Designing a minibinder against a DUF3887 domain-containing protein

The target was a DUF3887 domain-containing protein from Flavobacteriaceae, possibly a single domain of it.

Target sequence: MKTTARANKWLCFVFFSIVTATPTFSQSDEIVLKQRANAMHEALKSSDENDWKVYIKANYSKKMIEKYDMSRHIEMFERLHKDFSDSQISSLEVKNDKVLMEIERNNDKHLVTFDISYDATDDYKFNGFSIEAGEL

The starting design was an 88-residue minibinder: MKRSAEEIRRVIRKAVERALKLPVEELDVRPTEKENVYDVFARASDGKSHHFDVLHFPGNDPNDQAFMVRPRDHSGRKYILVLVGFDD

Predicted structure:
């Protein structure tokens, strides 16, 4: 019969969930991402188109490279160079699957944030970015 | 790859709405002498009017368009919005 129902409140033994194959984000991955961001800023400061090409080929994911022809990538860098050639990184964080690089322009102290996405399946290479100023 | 004027207008609207963080109720996109450079006039949902320089960097896929949206405000306030590698 059923009288044993009151013996104890049983804990649900939560069986181990199947561990996903996805590797955990590590400190070495953060170092790589910060290195790519620092290199992006160094490339933006250069006036040499070859420095931009080298950076793009080394640090943009395959997906990112394929989004635009190389001439378009170079055009983007040329415009960014004009805006950020005299600047410094004021902060650099890896948060919420993004790299957040804050840049201060030396001539007017204007702060902008590069919000950078990356592709963990392609050596943590950069897959896109947006740039927004703070308060206008 | 070339885009129709209507397609470009729709994508510029999205870029401007992201820059303003407000819906755009009226939009006037005027081509300039330079290819992929536009004079853009927008009225946002708050009733305020804005004038932007918009640079378009065409992507190889309809969803991979990049823009630089710069206000032409001469009041001493400025910002730069660059959208590269749109995600769908």
């Amino acid at each position: 019969m059923k009288t044993t129902a009151r013996a104890n409140k049983w804990l649900c033994f939560v069986f181990f969930s199947i561990v996903t194959a996805t590797p955990t984000f590590s400190q070495s991955d953060e170092i790589v991402l910060k290195q790519r961001a620092n290199a992006m800023h160094e490339a933006l400061k250069s006036s040499d188109e070859n420095d931009w090409k080298v950076y793009i080929k080394a640090n943009y994911s395959k997906k990112m490279i394929e989004k635009y022809d190389m001439s378009r990538h170079i055009e983007m860098f040329e415009r960014l160079h004009k805006d950020f050639s005299d600047s410094q990184i004021s902060s650099l964080e890896v948060k919420n699957d993004k790299v957040l690089m804050e840049i201060e322009r030396n001539n007017d102290k204007h702060l902008v944030t590069f919000d950078i996405s990356y592709d963990a399946t392609d050596d943590y290479k950069f897959n896109g970015f947006s740039i927004e100023a703070g308060e206008l | 790859m070339k885009r129709s004027a209507e397609e470009i207008r729709r994508v510029i609207r999205k870029a401007v709405e992201r820059a303003l963080k407000l819906p755009v109720e009226e939009l006037d996109v005027r081509p300039t002498e330079k290819e992929n450079v536009y004079d853009v006039f927008a009225r946002a949902s708050d009733g305020k009017s804005h004038h932007f320089d918009v640079l378009h960097f065409p992507g190889n896929d309809p969803n991979d368009q990049a823009f630089m949206v710069r206000p032409r405000d001469h009041s001493g306030r400025k910002y730069i919005l660059v959208l590269v590698g749109f995600d769908d």

The site combined a helical face, including target residues Met76, Arg79 and Asp83, with a strand running through Phe129 and Ile131 and the loops nearby. All structures and binding effects here were computed, not measured, and may be mistaken. Mutations always refer to the binder, and the residues they contact belong to the target.

The first variant was Tyr79Leu, in a loop where the tyrosine rested on target Ala133. With this mutation, the models suggested, the binder may well bind more avidly, and it became the working design. The leucine only grazed Asp83, Ile131, Ala133 and Leu136, while binder Met68 gained contact with target Leu80. A smaller nonpolar side chain perhaps let its neighbours settle closer.

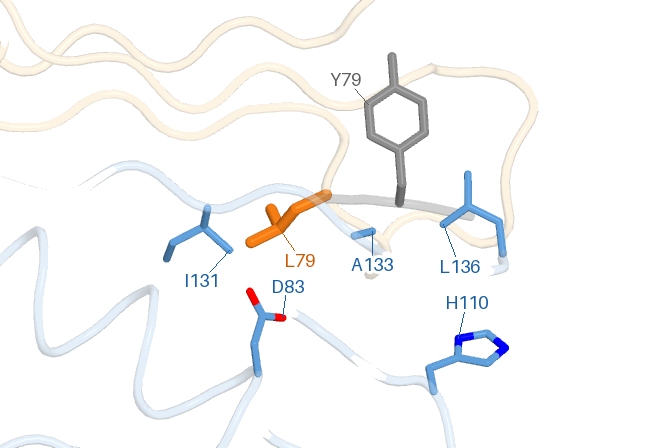
Tyr79Leu near target Asp83, Ile131, Ala133 and Leu136, with the old side chain gray, the new one orange and target residues blue. The close-ups each come from a single predicted structure, whose polar contacts are dashed; the text goes by what most predictions agree on, which may be fewer bonds.

Arg77Glu changed a loop residue that made a backbone hydrogen bond with target Arg105. Set against the working design, this variant was a far weaker predicted binder. The glutamate only brushed Arg105 and His110, and binder Val84 lost its packing on Met64 and Met76. A negative charge may have been unwelcome near the target's Asp83 and Asp108.

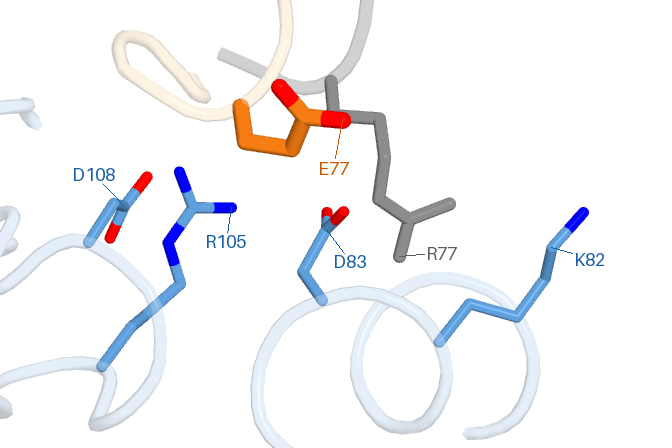
Arg77Glu with target Lys82, Asp83, Arg105 and Asp108.

Arg77Leu came with two strand mutations, Leu83Val and Val84Trp. Leu83 had skimmed target Phe129 and Ser130, while Val84 packed against Met64, Tyr68, Met76 and Phe129 and paired backbones with Phe129. Relative to the working design, the three made a poorer predicted binder. Leu77 and Val83 held no steady contact, and Trp84 kept only its packing on Met76 and Phe129. Its bulk may have disrupted the backbone pairing, though it was not tested alone.

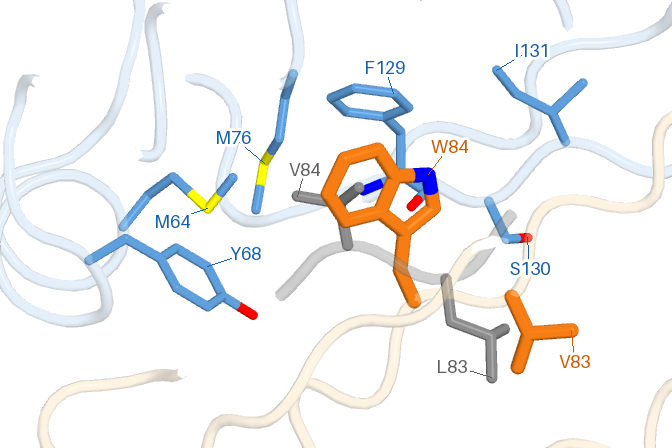
Val84Trp and Leu83Val with target Met64, Tyr68, Met76 and Phe129.

Phe57Leu, Pro58Lys and Arg70Ser altered strand residues facing the target's helices. Phe57 had covered Glu75, Met76 and Arg79, Pro58 had rested on Arg72, and Arg70 had formed a salt bridge with Asp83. This variant was one to drop, with much worse predicted binding. The pose shifted, Leu57 lay on Tyr68 and Met76, and Lys58 and Ser70 hardly reached the target. Losing the ring, the proline or the salt bridge could each have contributed.

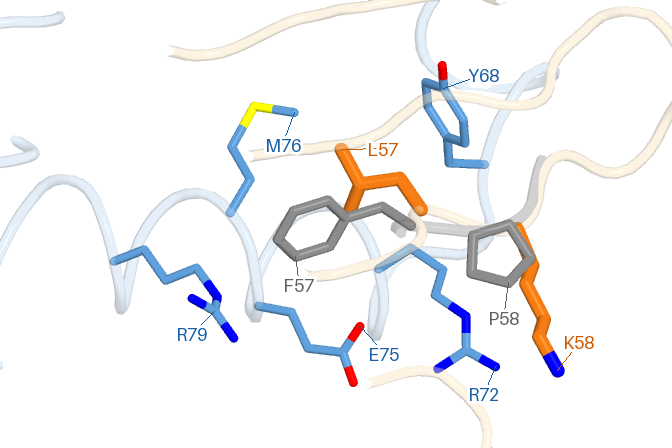
Phe57Leu and Pro58Lys with target Tyr68, Arg72, Glu75, Met76 and Arg79.

Ala66Ser, Arg77Gly and Leu79Tyr replaced a strand alanine lying on target Tyr68 and Met76, removed the arginine near Arg105, and restored the original tyrosine. With these, the modelled binder may well bind far less avidly. No reliable pose emerged, so contacts could not explain the result.

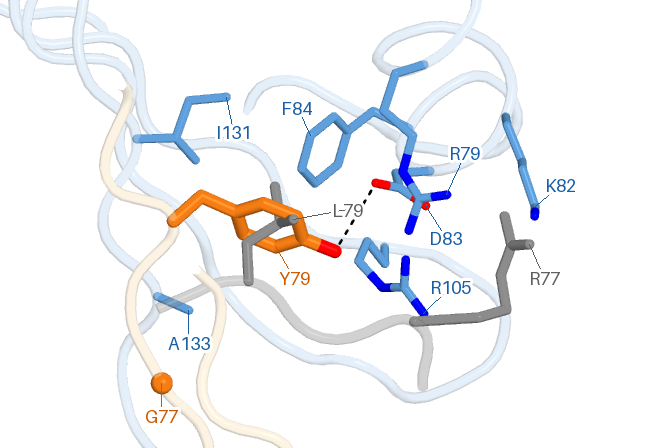
Leu79Tyr and Arg77Gly with target Asp83, Arg105, Ile131 and Ala133.

Leu55Tyr and Leu81Phe enlarged strand residues that packed on target Arg79 and Glu132, respectively. Set against the working design, the variant was predicted to be about equivalent and was not kept. Tyr55 stayed on Arg79, and Phe81 reached Met76, Phe129 and Ile131, pairing backbones with Ile131. Binder Gly85 lost its hydrogen bond to Lys67, so gains and losses may have cancelled.

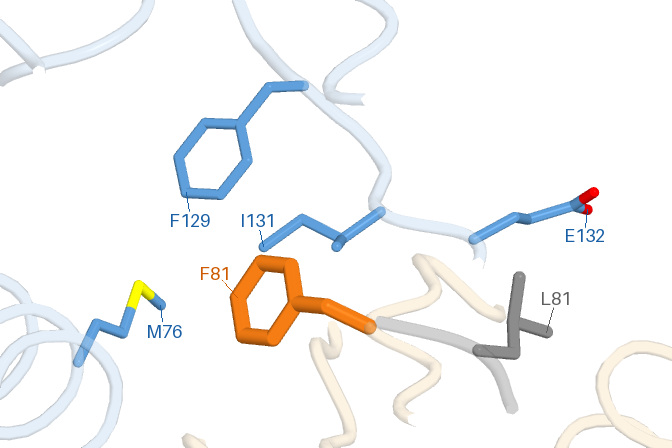
Leu81Phe with target Met76, Phe129, Ile131 and Glu132.

Ala66Pro, Leu79Glu and Val84Leu changed the alanine on target Tyr68 and Met76, the leucine near Asp83, and the valine paired with Phe129. Relative to the working design, they made a far poorer predicted binder. Again the pose was too uncertain to read. Proline suits strands badly and glutamate could repel Asp83, but neither explanation was isolated.

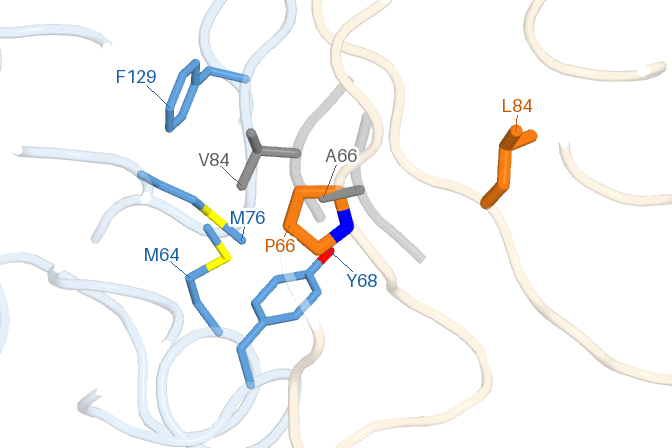
Val84Leu and Ala66Pro, laid onto the earlier design's pose, with target Met64, Tyr68, Met76 and Phe129.

Arg77Lys, Lys78Gly and Phe86Lys all fell in loops. Besides the Arg77 bond to target Arg105, Lys78 had touched Leu136, and Phe86 had lain across Gly128, Phe129 and Ser130. This variant was a keeper, with better predicted binding, and became the working design. Lys77 and Gly78 made no lasting contact, so the Arg105 bond appeared dispensable. Lys86 retained the phenylalanine's packing partners and added a salt bridge and a hydrogen bond to Asp115, the latter to its backbone. A long aliphatic chain with a charged tip plausibly suited this spot, although all three mutations shared the credit.

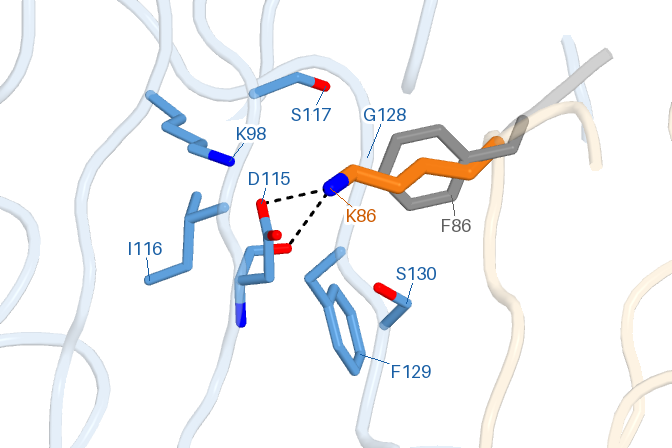
Phe86Lys with target Asp115, Gly128, Phe129 and Ser130.

Leu55Tyr returned with Lys77Ser and Asp88Leu. Of the old residues, only Leu55 had a steady partner, target Arg79. With these mutations the binder may well bind more avidly, by prediction, and all were carried forward. Tyr55 packed on Arg79, binder Phe57 gained contact there too, and binder Lys86 added a hydrogen bond to Ser130. Ser77 and Leu88 stayed clear of the target, leaving the source of the gain uncertain.

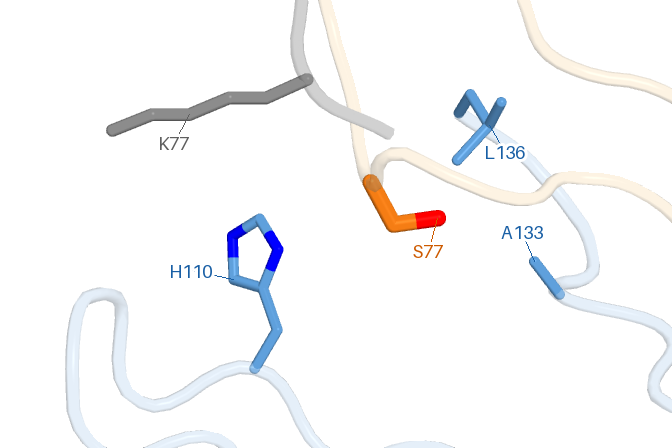
Lys77Ser, with the old binder laid onto the new pose, near target His110, Ala133 and Leu136.

Gln65Val changed a strand residue that only grazed target Tyr68. Set against the working design, it was an essentially equivalent binder in the models and was left out. Valine made the same marginal contact, suggesting that this side chain contributed little.

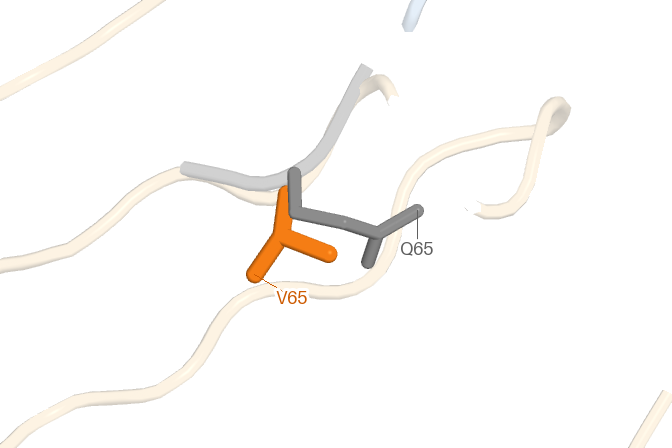
Gln65Val, with no target residue close enough to be drawn.

Arg18Thr and Tyr55Gly removed a helix residue's salt bridge with target Glu132 and the ring on Arg79. Relative to the working design, predicted binding was roughly unchanged, and neither was adopted. Thr18 lost contact and Gly55 scarcely touched Arg79. However, binder Asp53 formed a salt bridge with Arg79 and binder Asn36 hydrogen-bonded to Glu75, which may have compensated.

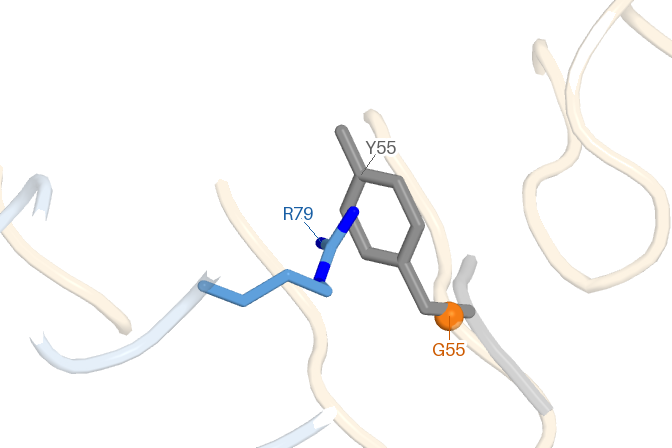
Tyr55Gly beside target Arg79.

Gly76Ile, Leu81Phe and Leu83Phe changed a loop glycine with no steady contact, the leucine on target Glu132, and the leucine skimming Phe129 and Ser130. This was a variant to drop, as predicted binding was worse. The new residues gained no contacts, while binder Met68 lost Met76, binder Val82 lost Phe129, and binder Lys86 lost its hydrogen bond to Ser130. The added bulk may have disturbed the loop or strand.

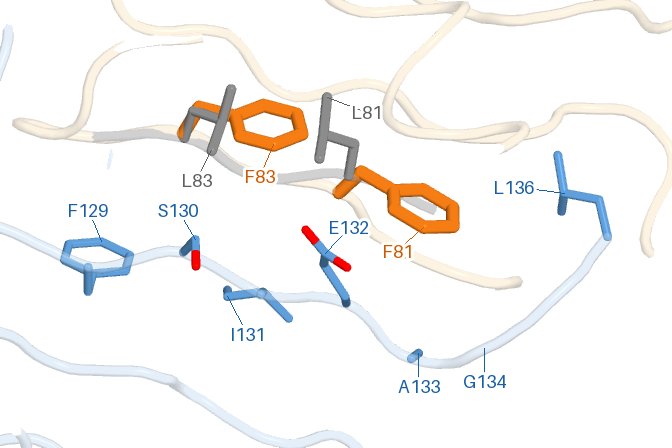
Leu81Phe and Leu83Phe along target Phe129, Ser130, Ile131 and Glu132.

Leu83Phe was next paired with Phe67Ile, at a strand position with no steady target contact. With this pair the binder may well bind more avidly, according to the models, and it became the working design. Ile67 remained out of contact, but Phe83 now packed on Ser130 and Glu132, and binder Ala66 regained Met76. The ring could cover more of the target strand than leucine, though its benefit apparently depended on the accompanying mutations.

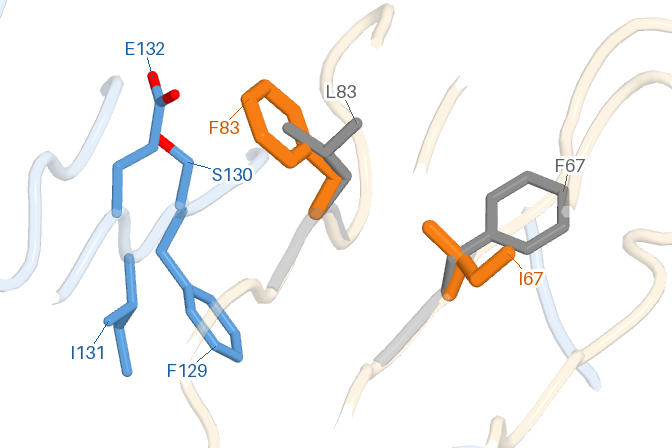
Leu83Phe and Phe67Ile with target Phe129, Ser130, Ile131 and Glu132.

Leu79Gln replaced a leucine that by then packed on target Leu80 and Asp83 and made a backbone hydrogen bond with Asp83. Set against the working design, the variant was a weaker predicted binder. Glutamine merely brushed Ala133 and Gly134, and binder Arg70 lost its packing on Lys82. Together with Tyr79Leu, this suggested a preference for a medium-sized aliphatic side chain.

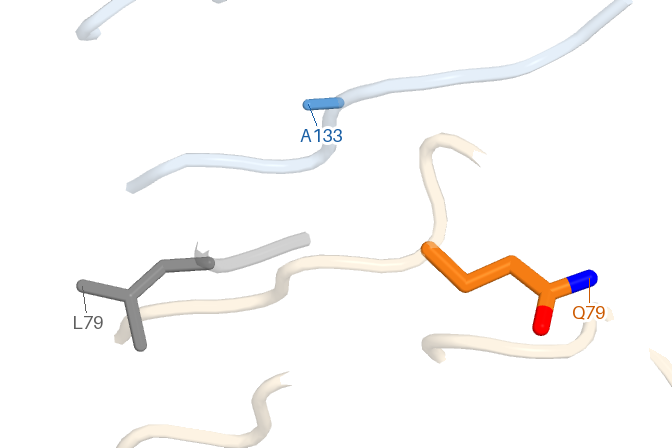
Leu79Gln, with the old binder laid onto the new pose, near target Ala133.

His74Leu, Phe83Tyr and Gly85Phe changed a loop histidine without steady contact, the ring on target Ser130 and Glu132, and a loop glycine whose backbone hydrogen-bonded to Lys67 and Tyr68. Relative to the working design, they made a far poorer predicted binder. The pose moved, Leu74 made no contact, and Tyr83 and Phe85 only grazed Ile131 and Tyr68, respectively. Binder Ala66 and Met68 both lost Met76, perhaps because the new ring at 85 had too little room.

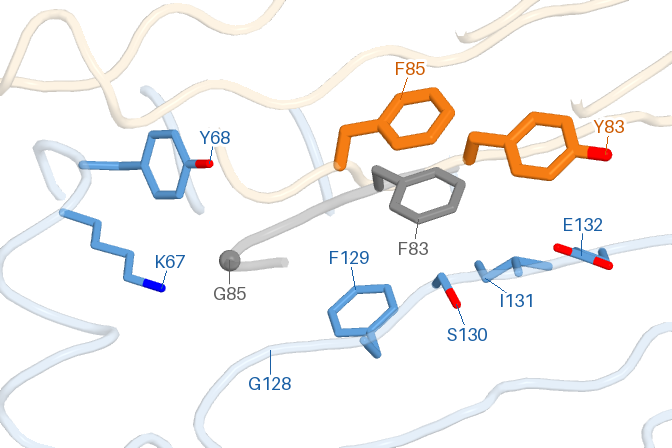
Phe83Tyr and Gly85Phe with target Lys67, Tyr68, Ser130, Ile131 and Glu132.

Gly85Phe was also combined with Ala19Val and Tyr55Met, replacing a helix alanine that grazed target Gly134 and the tyrosine on Arg79. This variant was one to drop, with far worse predicted binding. Val19 reached Leu136, Met55 stayed on Arg79, and Phe85 packed on Gly128. The glycine's hydrogen bonds vanished again, as did binder Ala66's packing on Tyr68 and Met76. The repetition pointed to Gly85Phe, although it was never tried alone.

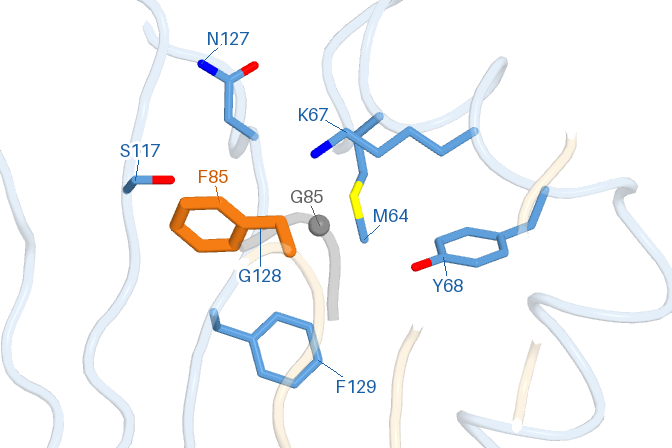
Gly85Phe with target Lys67, Tyr68, Gly128 and Phe129.

The best design overall carried Leu55Tyr, Phe67Ile, Arg77Ser, Lys78Gly, Tyr79Leu, Leu83Phe, Phe86Lys and Asp88Leu. It was predicted to bind far better than the starting design, with a confidently modelled interface.

Final sequence: MKRSAEEIRRVIRKAVERALKLPVEELDVRPTEKENVYDVFARASDGKSHHFDVYHFPGNDPNDQAIMVRPRDHSGSGLILVFVGKDL

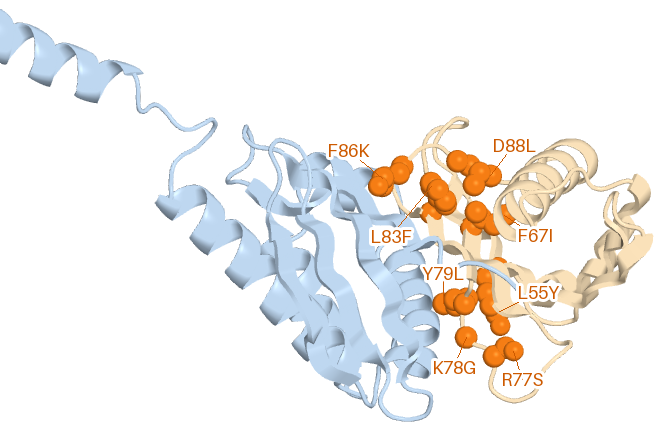
The final complex, with the target pale blue, the binder pale orange and side chains differing from the start as orange spheres.

The predictions favored a binder that paired with the target's strand while covering the neighbouring helical face. Binder Ile80, Val82 and Val84 made backbone hydrogen bonds with target Ala133, Ile131 and Phe129, and binder Phe57, Ala66, Met68 and Val84 supplied nonpolar packing around target Met76. At the edges, binder Asn60 hydrogen-bonded to the target's Glu66, Lys67 and Asp69, and binder Arg70 formed a salt bridge with target Asp83.

The favored side chains were leucine at binder position 79, phenylalanine at 83, glycine at 85, and lysine at 86 to reach target Asp115. Positions 55 and 65 appeared tolerant. The predictions argued against glutamate at 77 and glutamine or tyrosine at 79. Less directly, since these came only in combinations, they also argued against replacing Ala66, enlarging Val84 or Gly85, and changing Phe57, Pro58 and Arg70 together.